# A minibinder for a Streptomyces acyl carrier protein

The target is an acyl carrier protein from Streptomyces.

Target sequence: MGPLSSGESDVNRLDAAQEITTESVRLLLADILGTEIFDDLTFLSQGGDSYHAVLVVERVEELWGIEADFTAVLRSTPGELAEALGAATRPS

Starting binder sequence: SEEESEEAYKRYMKEYRKEQYLEYIKLFIKVKEEHPGLSNEEIADIVDAEFEKWIKEQEKKFKQ

Co-folded model of the target and the binder:
């Protein structure tokens, strides 16, 4: 089969955004900060500030219905935040 | 009813969390203005210390 990929349809991006993963969090952060987001940097170390963090908290609630921890948003890499958000969806 | 009491409590806690976010942002802006050469991480270190003091003061007010 040729280079036809099942590729990058809008449906695939919506599914990725609905899952709480390092990639979906990175994309969310990139949208809010308006910059490229690196998986090995914390929010604060790559240009995030407290106002951005509030926007992230609001967007996380819109996307996943959970209340993100404000301090975790500020101090986490995308992967660390994804892990924290995943734990919040499993309240046992 | 218990449902009405639960909704009132949730609304109260949501407003309290908004107050906390606003205070943190206020402190962040203040520290950044006072220390324009610091990184956001360094600013946040200072703000976290001041914010913890603010939180403890709020908790004392509720216990009194």
């Amino acid at each position: 089969m040729g280079p036809l990929s099942s590729g990058e349809s809008d449906v695939n991006r919506l599914d990725a955004a609905q899952e709480i993963t390092t990639e979906s969090v990175r994309l969310l952060l990139a949208d809010i900060l308006g910059t490229e987001i690196f998986d090995d940097l914390t929010f604060l170390s790559q240009g995030g500030d407290s106002y951005h963090a509030v926007l992230v908290v609001e967007r996380v609630e819109e996307l996943w219905g959970i209340e993100a921890d404000f301090t975790a948003v500020l101090r986490s890499t995308p992967g660390e935040l994804a892990e924290a958000l995943g734990a919040a969806t499993r309240p046992s | 009813s218990e449902e009405e009491s639960e909704e009132a409590y949730k609304r109260y806690m949501k407003e309290y969390r908004k107050e906390q976010y606003l205070e943190y942002i206020k402190l962040f802006i203040k520290v950044k203005e006072e220390h324009p050469g610091l990184s956001n991480e360094e600013i946040a270190d200072i703000v976290d210390a001041e914010f913890e003091k603010w939180i403890k003061e709020q908790e004392k007010k509720f216990k009194q």

All structures here are computed, so every effect on binding is a prediction, not a measurement.

## The face against the target's S50 and F70

If I had to sum up the first trial, F28M/A44M, in a phrase, it would be much weaker predicted binding. In the starting design, the binder's F28 rests against the target's L44, D49 and S50, while its A44 touches L44 and makes a backbone hydrogen bond to R75. With the methionines, no reliable complex emerges. Losing a rigid ring or crowding a small site could be responsible.

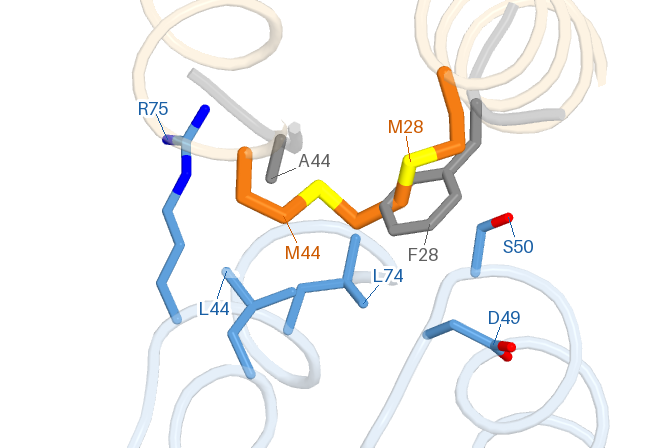
F28M/A44M near the target's L44, S50 and R75, with old side chains gray, new ones orange and target residues blue. Dashes in these pictures mark polar contacts in a single prediction; the description keeps to bonds found in a majority of the models.

Carrying Y24M/I25Y, the binder is expected to attach far less firmly than the starting design, still the running best. Its Y24 lies against the target's S50, F70 and L74, and its I25 against S50, Y51 and V54. The variant has no dependable placement, perhaps because moving the ring one position disturbs this largely hydrophobic fit.

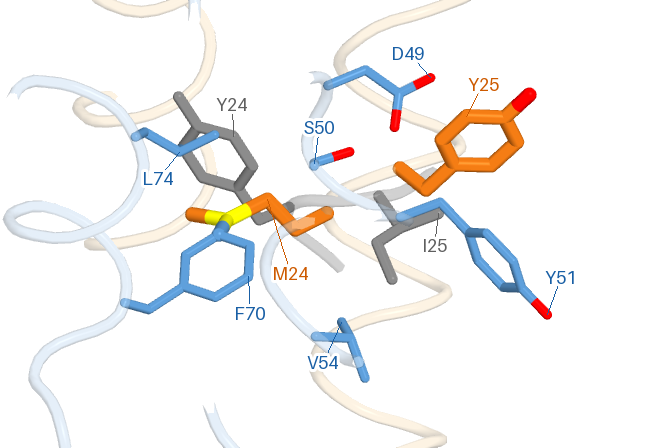
Y24M/I25Y beside the target's S50, Y51, V54, F70 and L74.

Engineered into the running best, Y21M/I25H/A44E greatly loosens predicted binding. The binder gives up Y21, which covers the target's V54 and F70, and takes on polar side chains at two hydrophobic contacts. Burying polar groups is costly, which may be why no convincing arrangement appears.

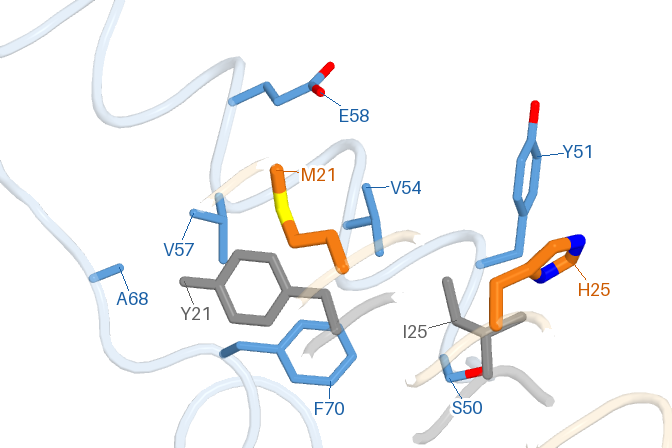
Y21M and I25H near the target's Y51, V54 and F70.

## Helix 2 and the target's G48 and R75

Given Y24T/N40T/D48Y, the variant is expected to fall far short of the running best. The binder's N40 normally touches the target's L44 and hydrogen-bonds to the G48 backbone, while its D48 forms a salt bridge with R75. Both are replaced along with the Y24 ring, so the uncertain docking cannot be traced to one edit.

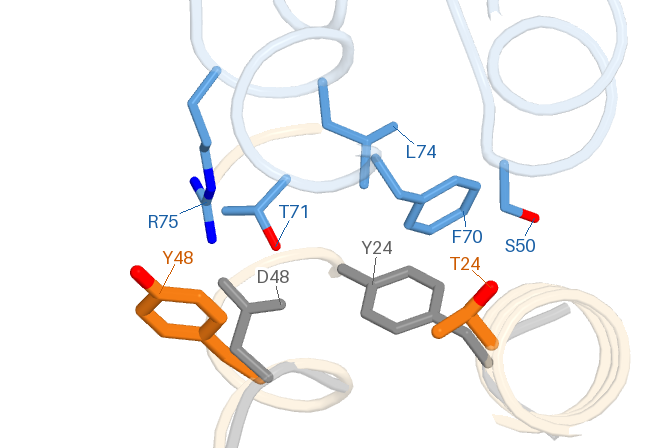
Y24T and D48Y by the target's F70, L74 and R75, with the variant overlaid on the earlier design's pose.

Introducing N40K/D48Q sharply lowers predicted affinity, and the binder finds no settled position. Lysine is a long substitute for an asparagine that reaches the target's backbone, and neutral glutamine cannot form a salt bridge with the target's R75. Either could matter.

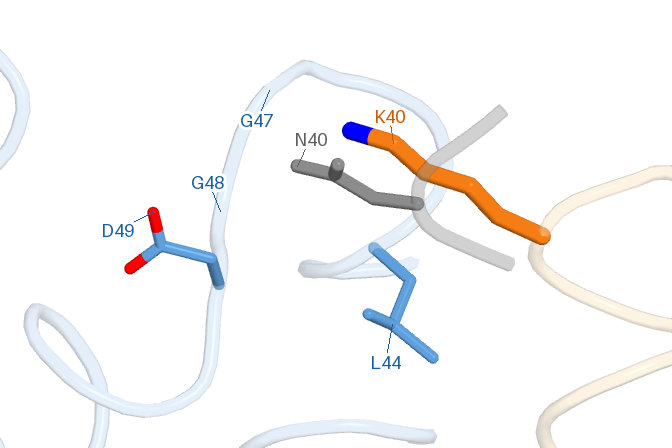
N40K beside the target's L44, G47, G48 and D49.

## Helix 1 and the target's E67

Introduce K14H/Y21R and what you get is a large improvement in predicted binding. The binder's R21 keeps the tyrosine's contacts with the target's V54 and F70, adds V57, and forms a salt bridge with E67, already a partner of the binder's R17. Arginine seems suited to a spot where hydrophobic surface borders an acid, since its stem can pack while its tip pairs.

The binder's H14 also hydrogen-bonds to E67, whereas K14 had no stable contact, so the edits may share the credit. Although the binder's A44 loses its backbone bond to R75, this variant becomes the running best.

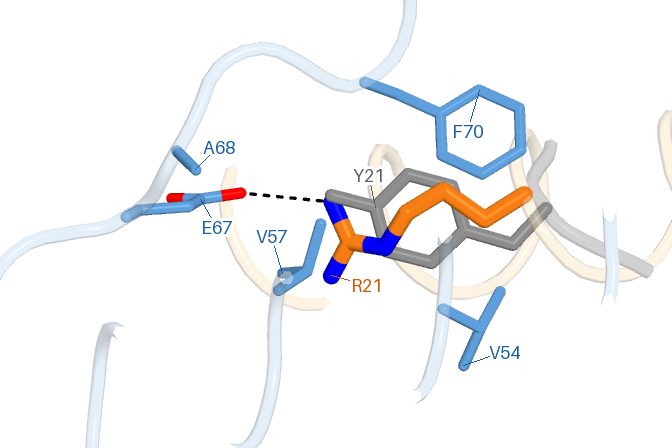
Y21R among the target's V54, V57, E67 and F70.

In a phrase, R21Q/F28Y is predicted to be much worse. The binder's Q21 retains only the target's F70, losing V54, V57 and the E67 salt bridge. Its Y28 touches D49 and S50 just as F28 does in the running best, and the A44 backbone bond to R75 returns. The contacts point to the missing arginine, though the added hydroxyl cannot be cleared.

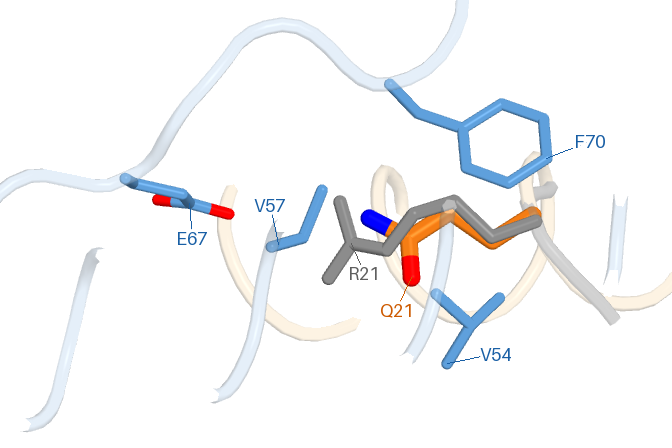
R21Q with the target's V54, V57, E67 and F70.

## Both helices across the middle of the site

Carrying F28Y/D48K, the binder should attach far less firmly, and it has no credible modelled pose. Lysine puts a positive charge where the binder's D48 paired with the target's R75. Repulsion is a plausible cause, but F28Y is again present.

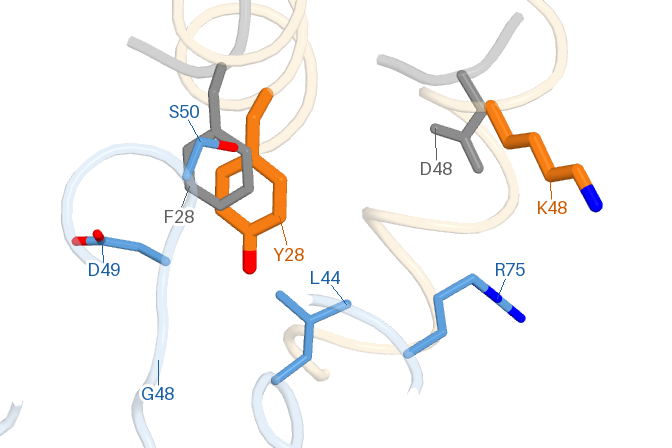
F28Y/D48K near the target's D49, S50 and R75.

Engineered into the running best, N40L/D48S loosens predicted binding, plainly but less drastically. The binder's L40 lies against the target's L44, G47 and D49 but cannot hydrogen-bond to G48 through its side chain. Its S48 keeps a hydrogen bond to R75 in place of the salt bridge. The extra packing apparently does not repay the polar losses.

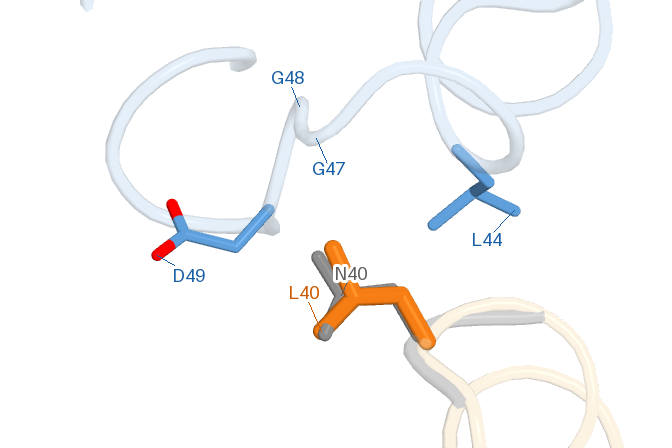
N40L against the target's L44, G47, G48 and D49.

Given Y24L/E41L/D45P, the variant is expected to trail the running best by a wide margin, with no trustworthy complex. Besides the Y24 ring, the binder gives up E41, which hydrogen-bonds to the target's T42 and touches L44 and S45, and D45, another salt-bridge partner of R75. Proline may also distort helix 2.

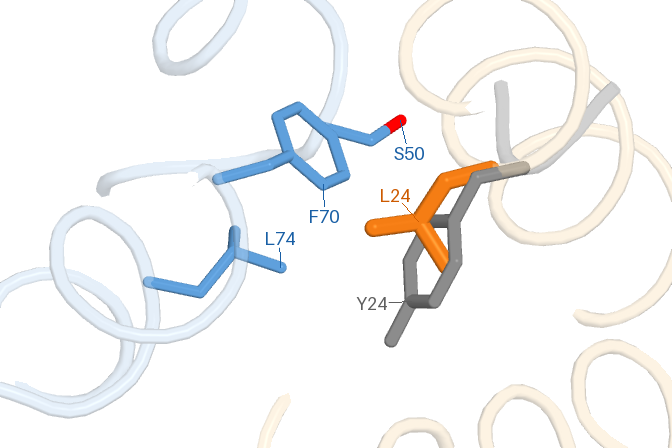
Y24L by the target's S50, F70 and L74, with the variant superimposed on the earlier design's pose.

Introducing R17W/I25A/F28W lowers predicted affinity greatly. The binder's W17 still touches the target's E67 but has no charge to pair with it. Its A25 only grazes S50, leaving Y51 and V54, while W28 adds contact with L44. The unedited R21 also loses V54 and its E67 salt bridge, suggesting that edits can unsettle their neighbors.

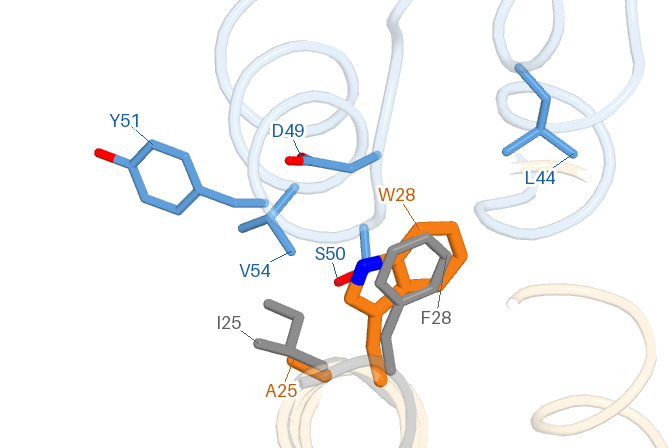
F28W and I25A near the target's L44, D49, S50, Y51 and V54.

Introduce R21G/I25E/F28M and you get a steep decline in predicted binding, with no clear docking. Glycine removes the side chain that spans the target's V54, V57, F70 and E67, and it tends to destabilize helices. Glutamate brings charge to a hydrophobic contact, and the binder's F28 ring goes too.

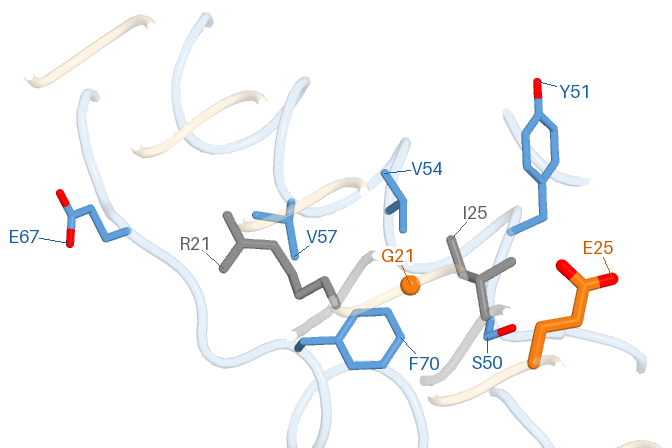
R21G and I25E facing the target's Y51, V54, E67 and F70.

My short summary of Y24L/E41D is far weaker predicted binding. The edits look mild, yet the binder cannot be placed reliably. Leucine lacks the broad ring that covers the target's S50, F70 and L74, and aspartate may be too short to reach T42.

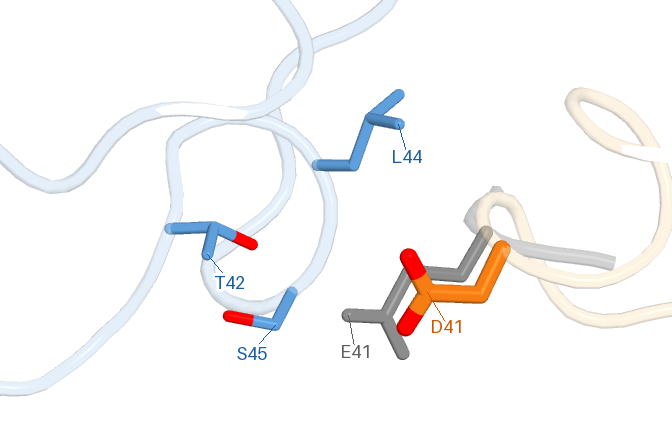
E41D near the target's T42, L44 and S45.

Carrying E41Y/D48E, the binder is predicted to hold on far less firmly. Its Y41 still hydrogen-bonds to the target's T42 and touches L44 and S45, and its E48 still pairs with R75. The contacts do not explain this result.

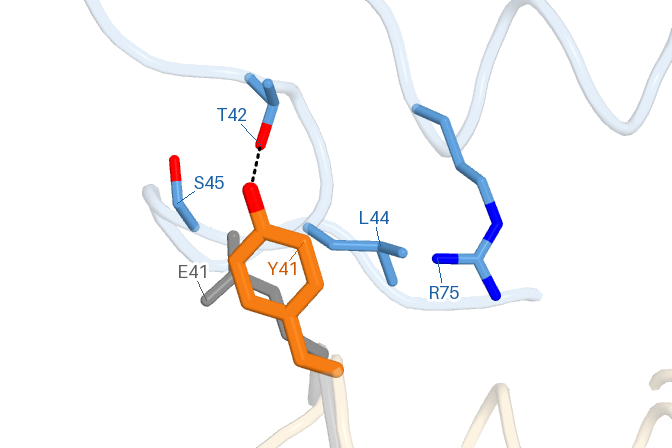
E41Y with the target's T42, L44, S45 and R75.

Engineered into the running best, R21G/I25V/N40R greatly loosens predicted binding and leaves the pose unresolved. Valine only trims the binder's I25. The other edits remove the R21 salt bridge to the target's E67 and replace the asparagine bonded to G48, making them likelier causes.

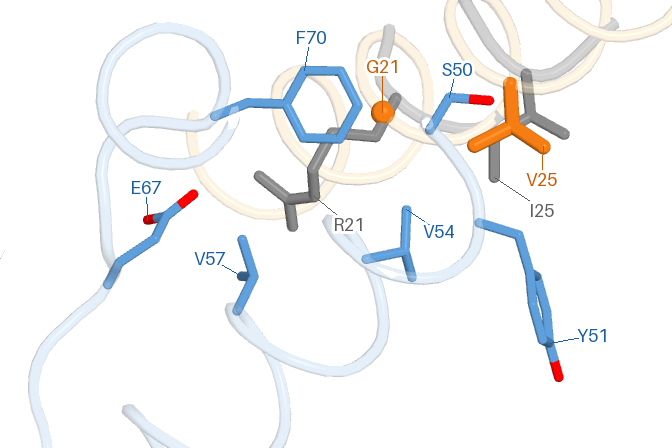
I25V and R21G by the target's Y51, V54 and E67, with the variant placed on the earlier design's pose.

## Position 25 and the periphery

Given I25V/L27I/K60R, the variant is expected to plainly surpass the running best, and all these edits are carried forward. The binder's V25 keeps the target's S50 and Y51 but loses V54, as does R21. Binder positions 27 and 60 have no lasting target contact before or after, while H14 gains a hydrogen bond to the target's E61. A small shift of helix 1 might help, but no single edit can be credited. Valine is evidently acceptable here, which supports blaming its companions in the previous trial.

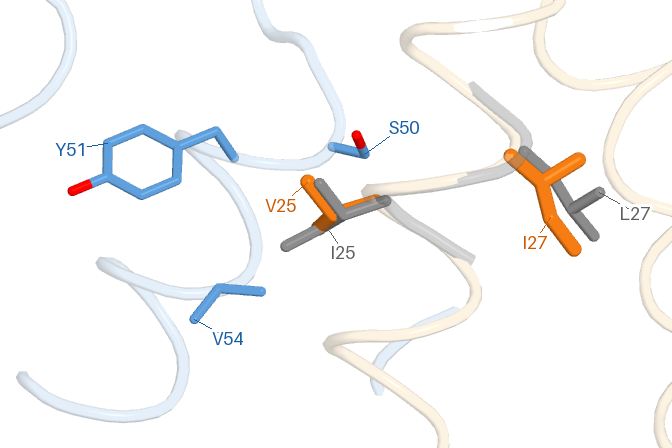
I25V and L27I, with the target's S50, Y51 and V54.

Introducing E33A/F62N keeps predicted affinity about the same. Neither binder position makes sustained contact with the target before or after, which probably explains the tolerance. The running best stays.

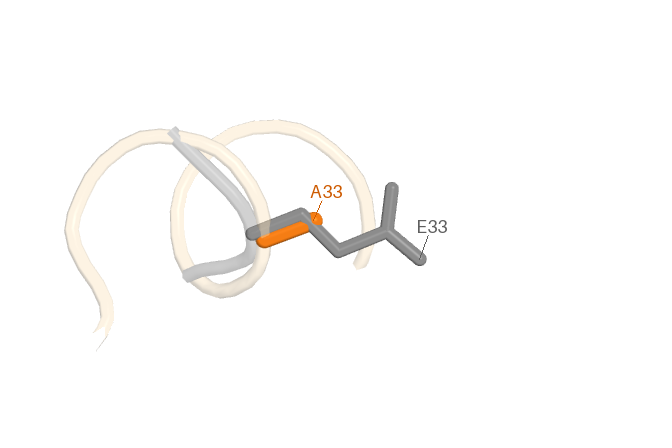
E33A, with no target residue near enough to draw.

Introduce E7A/Y12L/K32R and you get no appreciable shift in predicted binding. Binder positions 7 and 12 remain out of steady contact, while R32 gains a salt bridge with the target's D49. That pair may be too exposed to water to add much, and the edits are not kept.

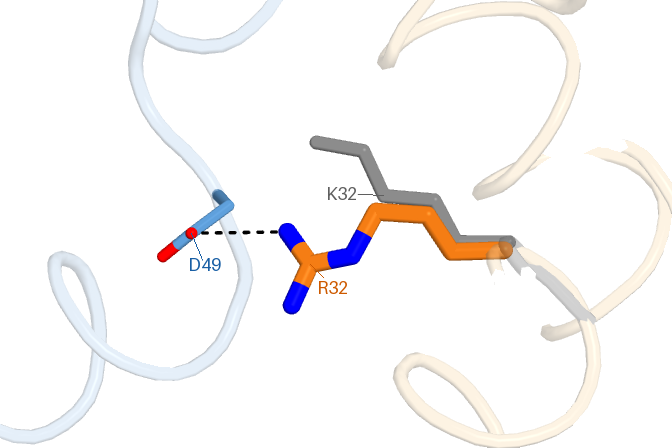
K32R beside the target's D49.

## What the target wants

The overall best design carries K14H/Y21R/I25V/L27I/K60R. It has a confidently modelled interface and is predicted to bind far better than the start.

Final binder sequence: SEEESEEAYKRYMHEYRKEQRLEYVKIFIKVKEEHPGLSNEEIADIVDAEFEKWIKEQERKFKQ

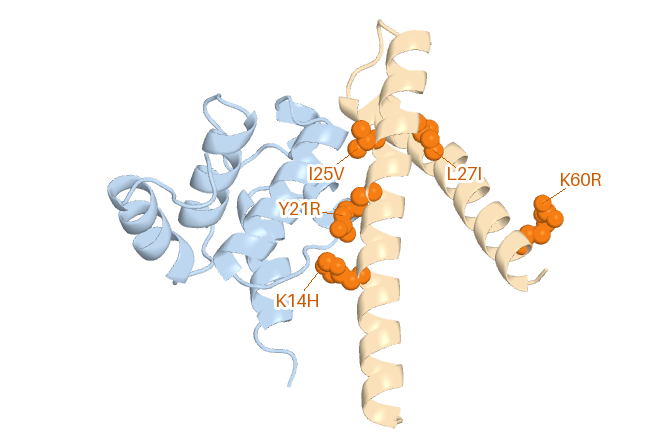
The whole final complex, with the target pale blue, the binder pale orange and side chains that differ from the start as orange spheres.

On helix 1, the predictions favor arginines at 17 and 21 to pair with the target's E67, with R21 also lying across V57 and F70, and a histidine at 14 to hydrogen-bond with E61. They favor keeping Y24 against the target's S50, F70 and L74, a compact branched hydrophobic residue at 25 against S50 and Y51, and F28 against D49 and S50.

On helix 2, they favor N40 for the target's G48 backbone, E41 for T42, a small A44 against L44, and aspartates at 45 and 48 for R75.

The predictions argue against removing the rings at binder positions 24 and 28, placing polar residues at 25, replacing R21, putting positive charge opposite the target's R75, or introducing glycine or proline into the contacting helices. Even substitutions that preserve contacts can fare poorly. Because every trial combines edits, these preferences are inferences from the overall pattern.